# Side-chain replacements in a nanobody against the pyocin activator protein PrtN

The site on PrtN, a protein from Pseudomonadota, posed a mixed chemical problem. A loop containing glycine and two prolines presented exposed backbone and small nonpolar surfaces, while the flanking helices carried acidic, basic and aromatic side chains. A binder had to cover the nonpolar parts without burying polar groups unpaired.

Target sequence: MNTVFLLMAEFGQADIPLEILASKYLGMSRKESAMKAMRGELPFPAFRMGSQKSPWMVRVTDLAEYLDSARKKSTQDWEARQSARH

Starting nanobody (VHH) sequence: QLQLQESGPGLVKPSETLSLTCTVSGGPVLTPGTYAGWIRQPPGKGLEWIGHIYHSGKTVYNPSLENRVTISVDTSKNQFSLKLSSVTAADTAVYYCARRDFLDDYSDHRGQGTLVTVSS

Structure prediction before any mutation:
Amino acid sequence: MNTVFLLMAEFGQADIPLEILASKYLGMSRKESAMKAMRGELPFPAFRMGSQKSPWMVRVTDLAEYLDSARKKSTQDWEARQSARH
Amino acid sequence: QLQLQESGPGLVKPSETLSLTCTVSGGPVLTPGTYAGWIRQPPGKGLEWIGHIYHSGKTVYNPSLENRVTISVDTSKNQFSLKLSSVTAADTAVYYCARRDFLDDYSDHRGQGTLVTVSS
């Protein structure tokens, strides 16, 4: 299943507010996520559509790349653990 | 193990462009969930973040430097670079390249640093 398709089905938009993603995927507060976005310290790029008061946004394709990599790593870690047991 | 090595001139004249390259070995320079970038430490001062480039090619720069900074990547050489234009003595610092992988905590890597002096 294509991750971009699933994200579009869930969020209904190509650019997703970072504040929604902060707790769901990053385990951090809205304030912390905004601070990290300003410093470039997120695992994916974020941007503002207009002024400094505009919300931080994340493009669904960038989010999908991160999520796919996280799922692949989790699968690889599980497989490595299973091999070590045999 | 992933290793980073800075290279470039140690002396740059005022008003010219500071140009550094970071060569990455032991793994790809960028993968999804990573960024590569530059930090610096002026003599006797703390670390100052310069900017990062993500796997997508998108860059994020320190606002105090953003009009003078360009960071780029060359995946064929497994390198990324810094260009800082219109330098002054205030840009004298030890420059470090760095790479972070958010999916692997021990993959936070930084080079040994290279001193760049801006002087006539």
């Amino acid at each position: 299943m294509n991750t971009v398709f699933l994200l579009m089905a869930e969020f209904g938009q190509a650019d997703i507010p970072l504040e929604i993603l902060a707790s769901k995927y990053l385990g951090m507060s809205r304030k912390e996520s905004a601070m990290k976005a300003m410093r470039g310290e997120l695992p994916f790029p974020a941007f503002r559509m207009g002024s400094q008061k505009s919300p931080w946004m994340v493009r669904v394709t960038d989010l999908a790349e991160y999520l796919d990599s996280a799922r692949k790593k989790s699968t690889q870690d599980w497989e490595a653990r299973q091999s070590a047991r045999h | 193990q992933l290793q980073l090595q800075e290279s470039g001139p140690g002396l740059v004249k005022p008003s010219e462009t500071l140009s550094l390259t970071c060569t990455v070995s032991g793994g790809p320079v960028l993968t999804p969930g990573t960024y590569a970038g530059w930090i610096r430490q002026p003599p006797g001062k703390g670390l100052e973040w310069i900017g990062h480039i993500y796997h997508s090619g998108k860059t994020v720069y320190n606002p105090s430097l953003e009009n003078r900074v360009t960071i780029s990547v060359d995946t064929s050489k497994n390198q990324f670079s810094l260009k800082l234009s219109s330098v002054t003595a205030a840009d004298t610092a030890v420059y470090y390249c760095a790479r972070r992988d958010f999916l692997d905590d021990y993959s936070d890597h930084r080079g040994q640093g290279t001193l760049v002096t801006v002087s006539s």

Every structure and binding outcome here came from prediction, and none was measured. Residues were numbered sequentially along each chain, not by an antibody scheme. All replacements were made in the binder, on the best design so far, called the working design.

At the start, the binder's CDR2 lay against the target loop from G40 to P45, and binder H55 hydrogen-bonded to target E65. CDR1 met target E41 and E65, CDR3 spanned the loop and the helix bearing target Y66, and framework residue W49 rested on target R39 and G40.

(1) The first design combined P32->A, Y54->V and L103->E. P32 in CDR1 had touched target E65, and L103 in CDR3 target Y66, S69 and A70. Y54 in CDR2 had covered target L42 to P45 and hydrogen-bonded to the backbone of G40 and L42. When the binder carried these replacements, its predicted affinity fell, and they were dropped. No reliable pose emerged. Losing the aromatic ring or putting a charge on a largely nonpolar patch could each have been responsible.

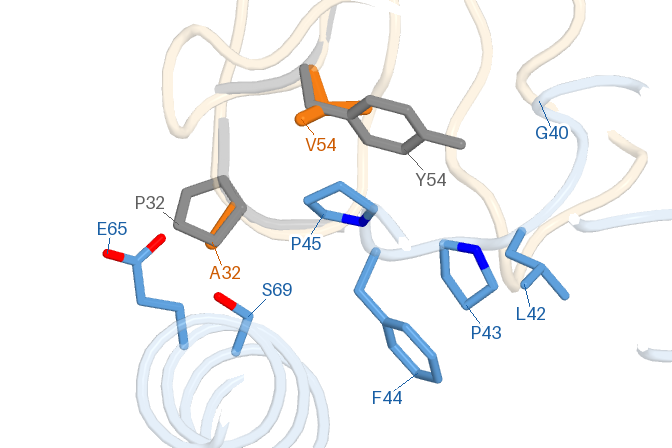
Y54->V and P32->A overlaid on the earlier pose near target G40, L42 to P45 and E65, with old side chains gray, new ones orange and target residues blue. The close-ups each come from a single predicted structure, whose polar contacts are dashed; some don't hold up in repeat predictions, and the text doesn't count them.

(2) H52->L and K58->V in CDR2 came with F102->V in CDR3. H52 had touched target G40, K58 target P45, and F102 target E41, L42 and P43. Predicted recognition was poorer than in the working design, which was kept. The binder could not be placed with confidence, although valine plausibly covered less of the loop than phenylalanine had.

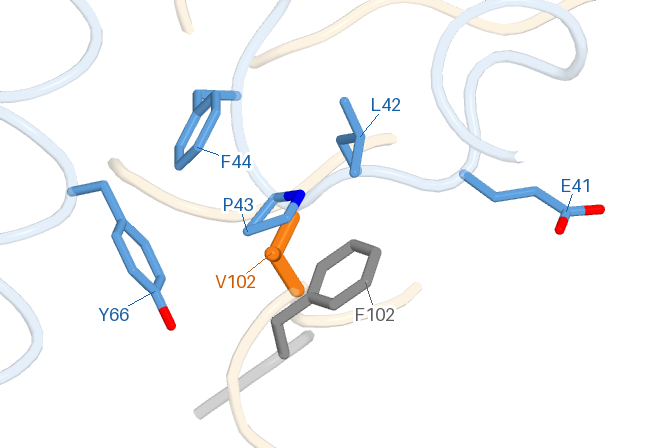
F102->V overlaid on the earlier pose, beside target E41 to F44 and Y66.

(3) Y35->Q changed a CDR1 residue that had leaned on target E41, and D104->Y a CDR3 residue with no steady contact. Carrying both, the binder was about unchanged in predicted binding, and neither was adopted. Q35 hydrogen-bonded to the target G40 backbone, while Y104 lay against target K73 and hydrogen-bonded to Q76. Binder K58 gained a salt bridge to target D62, and binder V60 left target G40. The gains may simply have offset the lost packing.

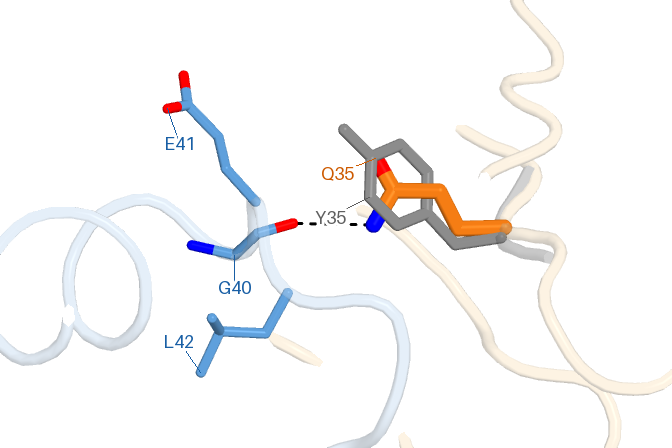
Y35->Q beside target G40, E41 and L42.

(4) P32->Q, Y35->R and F102->Y altered residues that had touched target E65, E41 and the E41 to P43 stretch, respectively. With these applied, computed binding was reduced, so the working design stood. No dependable pose showed whether the arginine reached target E41, but adding positive charge near that acid had evidently not sufficed in this combination.

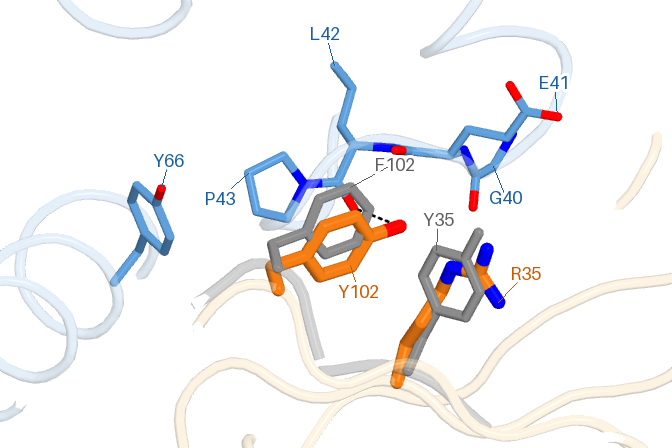
F102->Y and Y35->R with target G40 to P43 and Y66.

(5) P32->Y and F102->M were joined by V60->K in CDR2. P32 had met target E65, F102 target E41 to P43, and V60 target G40. Taken together, they appeared to disfavor modelled binding and were discarded. The binder's placement was uncertain. Exchanging a rigid proline, a flat ring and a compact valine may have loosened the fit.

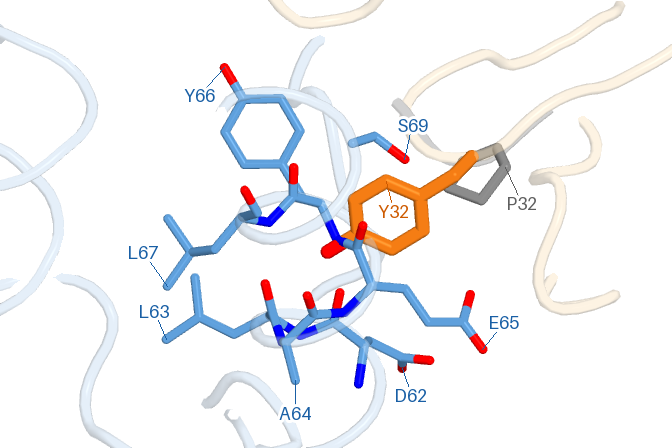
P32->Y overlaid on the earlier pose, along target D62 to L67 and S69.

(6) P32->V, Y54->F and V60->N changed the residues lying on target E65, L42 to P45, and G40, respectively. According to the model, the set likely diminished binding, and it was not retained. No pose was trustworthy. Phenylalanine kept the ring but lacked the hydroxyl, so lost hydrogen bonds to the target backbone were one possible cause.

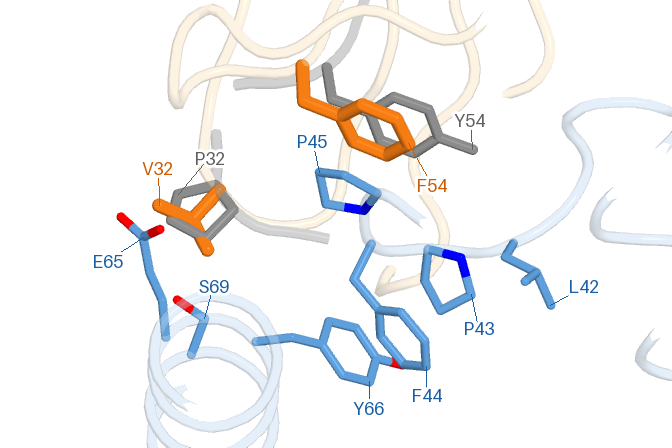
Y54->F and P32->V with target L42 to P45, E65 and S69.

(7) Y54->I, K58->V and F102->N replaced side chains that together had covered target E41 to P45. With the binder so altered, expected affinity fell, and the working design remained. The complex was poorly defined, perhaps because both aromatic rings had been taken off target P43.

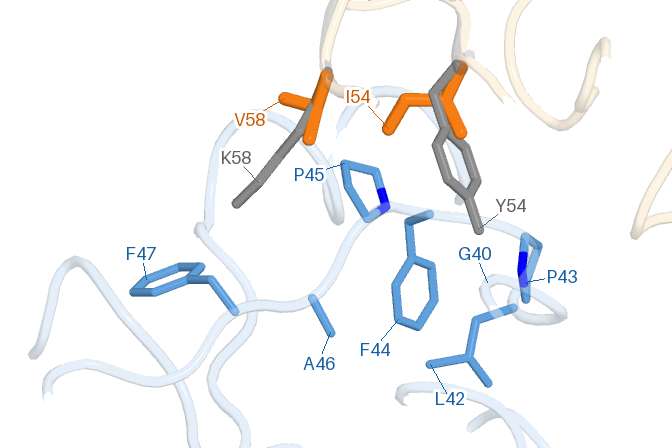
Y54->I and K58->V overlaid on the earlier pose, near target G40 and L42 to F47.

(8) P32->Y and F102->Y put tyrosines in place of residues that had touched target E65 and target E41 to P43. Modelled recognition was poorer than in the working design, and the pair was set aside. No convincing pose resulted. Either the bulk at binder position 32 or the added hydroxyl at 102 may have been hard to accommodate.

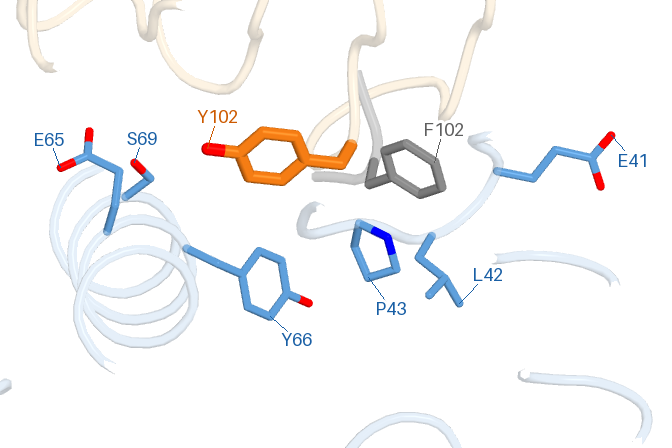
F102->Y among target E41 to P43, E65, Y66 and S69.

(9) This design combined Y35->Q, K58->R and D108->E. Y35 had touched target E41 and K58 target P45, while D108 in CDR3 had no stable contact. Carrying these, the binder was improved in predicted binding and became the working design. Q35 hydrogen-bonded to the target G40 backbone. R58 stayed on target P45 and formed a salt bridge with D62, despite also lying against the like-charged target R59. E108 made no lasting contact. Binder V60 shifted from target G40 to P45, and binder Y54 lost its bond to target G40. Arginine's longer reach and broad charged group probably suited D62, although the replacement was not isolated.

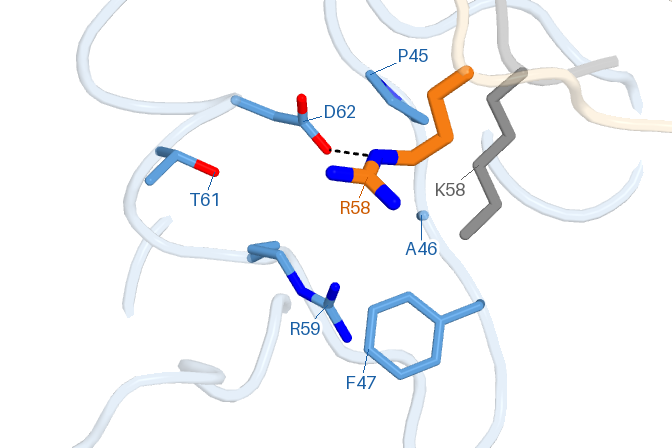
K58->R with target P45 to F47, R59, T61 and D62.

(10) P32->V, Y54->F and V60->N were applied to the new working design. P32 had touched target E65 and V60 target P45, while Y54 had covered target P43 to P45 and bonded to the L42 backbone. Predicted binding was greatly reduced, and the set was dropped. As in design 6, no reliable pose emerged, and the missing hydroxyl remained a candidate explanation.

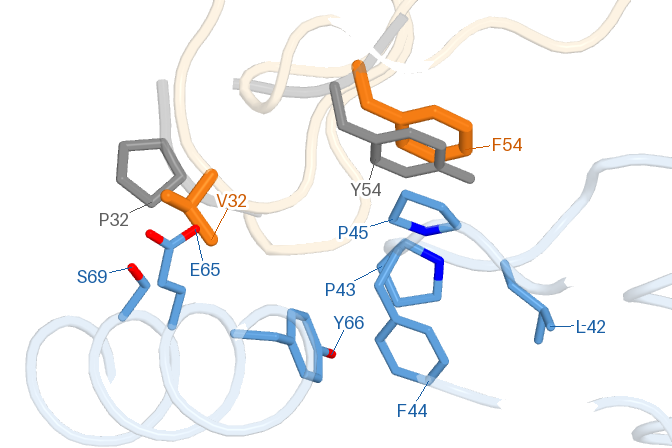
Y54->F and P32->V near target L42 to P45, E65 and Y66.

(11) Q35->Y and R58->K restored two starting residues, alongside Y54->F. Q35 and Y54 had bonded to the target backbone at G40 and L42, and R58 had paired with target D62. Together the replacements appeared strongly to disfavor computed binding and were rejected. The geometry was unresolved, but all of those polar interactions could have suffered.

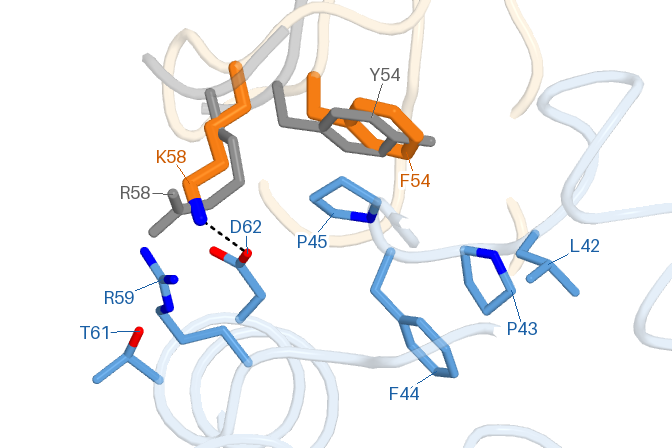
Y54->F and R58->K with target L42 to P45, R59 and D62.

(12) Y54->R was combined with S56->T in CDR2 and R100->N in CDR3. Y54 had lain across target P43 to P45, whereas S56 had only grazed target D62 and E65, and R100 target G40 and E41. The model indicated sharply diminished binding, and the working design was kept. No pose could be trusted. A flexible, charged arginine was plausibly a poor substitute for a ring against the target prolines.

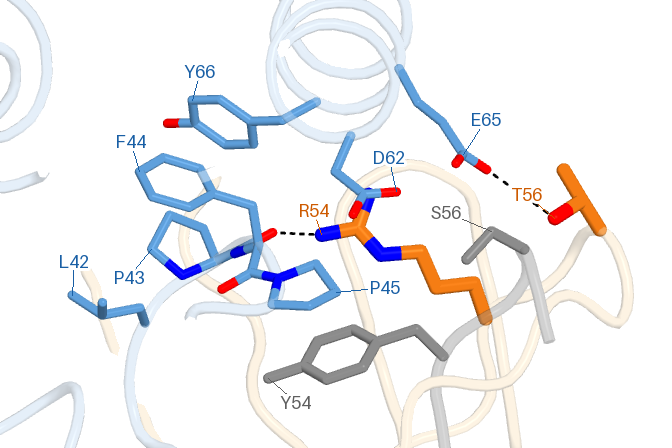
Y54->R and S56->T with target L42 to P45, D62 and E65.

(13) Q35->Y and E108->D restored starting residues while leaving R58 in place. Q35 had bonded to the target G40 backbone, and E108 had no steady partner. When the binder carried both, predicted affinity fell, and neither was kept. Y35 also bonded to that backbone and D108 remained without a partner, so the contacts did not explain the decline.

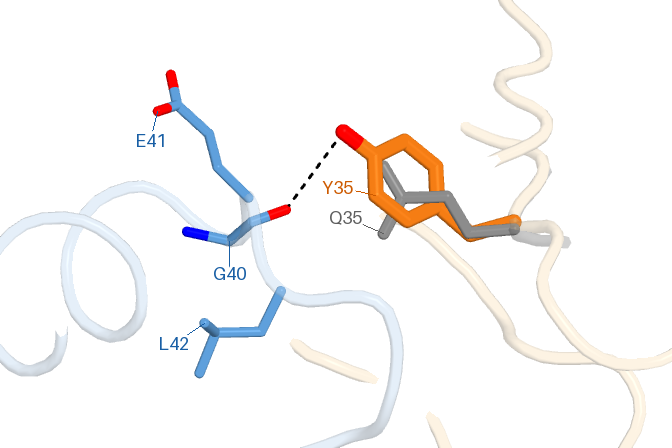
Q35->Y beside target G40, E41 and L42.

(14) Q35->Y was next paired with R58->K. Q35 had bonded to target G40, and R58 had contacted target P45, R59 and D62. Predicted recognition was far poorer than in the working design, which stood. No well-defined complex formed. The drop exceeded that of design 13, which suggested that arginine at 58 mattered, although the two designs also differed at 108.

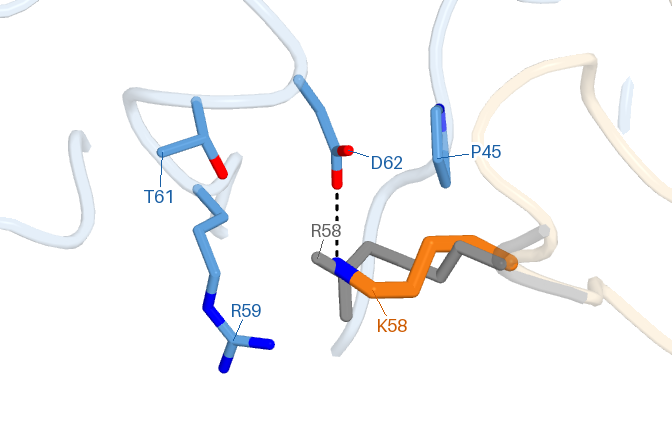
R58->K with target P45, R59, T61 and D62.

(15) S56->N, R58->K and D104->Y came together. S56 had brushed target D62 and E65, R58 had formed the salt bridge to target D62, and D104 had no settled contact. Carrying these, the binder was severely impaired in modelled binding, and the set was discarded. Its placement was again uncertain. Every return to lysine at 58 had accompanied a large loss, here even with Q35 present, consistent with a preference for arginine.

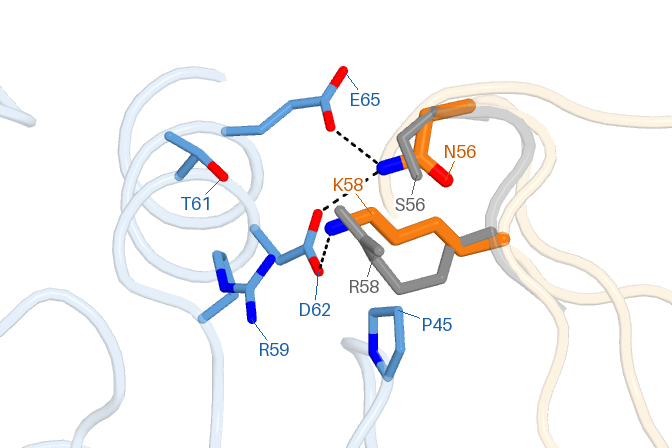
R58->K and S56->N with target P45, R59, D62 and E65.

(16) H52->N and S56->Y both lay in CDR2. H52 had rested on target G40 and bonded to its backbone, while S56 had scarcely reached target D62 and E65. With the pair applied, predicted binding was greatly enhanced, and this became the working design. N52 kept the backbone bond, and Y56 hydrogen-bonded to target D62 and lay against E65. Binder Q35 gained a bond to the target L42 backbone, and binder R100 a salt bridge with target E41. Binder P32 moved from target E65 to S69, and binder H55 lost its bond to E65. Tyrosine probably filled a gap that serine could not span, and the smaller asparagine may have let the target loop settle closer, but their contributions were not separated.

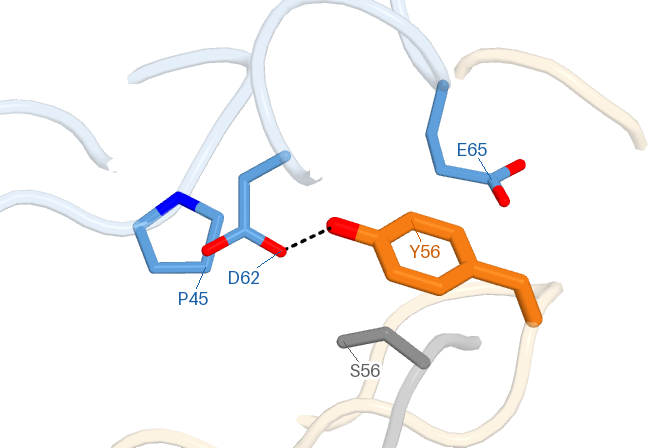
S56->Y with target P45, D62 and E65.

Design 16 was the best overall, carrying Y35->Q, H52->N, S56->Y, K58->R and D108->E. Its predicted binding was far better than that of the start, and its interface was modelled with moderate confidence.

Final sequence: QLQLQESGPGLVKPSETLSLTCTVSGGPVLTPGTQAGWIRQPPGKGLEWIGNIYHYGRTVYNPSLENRVTISVDTSKNQFSLKLSSVTAADTAVYYCARRDFLDDYSEHRGQGTLVTVSS

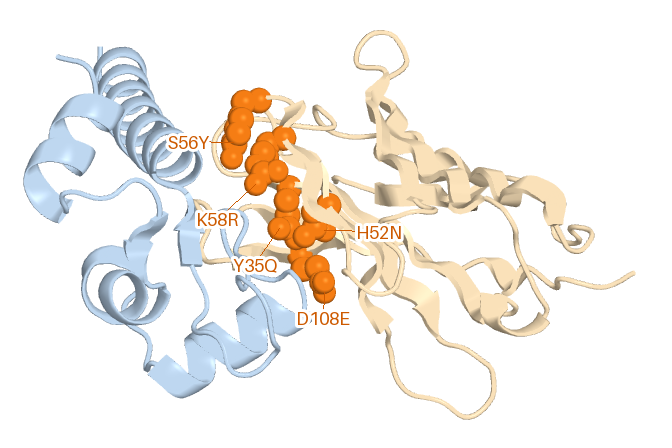
The whole final complex, with the target pale blue, the binder pale orange and the side chains that differ from the start as orange spheres.

The predictions favored a binder that met the target's G40 and L42 backbone with neutral hydrogen-bonding side chains, here Q35, N52 and Y54. They favored aromatic rings at binder positions 54 and 102 over the proline-containing loop, flanked by W49 and V60, and a nonpolar L103 against the helix from target Y66 to K73. The target's acids were best met by long side chains: binder Y56 and R58 at D62, and binder R100 at E41. Position 108 showed no direct role.

The changes to avoid were a return to lysine at 58 and replacement of P32, Y54, V60 or F102, including the addition or removal of a single ring hydroxyl. Each appeared only in designs with poorer predicted binding, but always alongside other replacements, so the cost of any one remained an inference.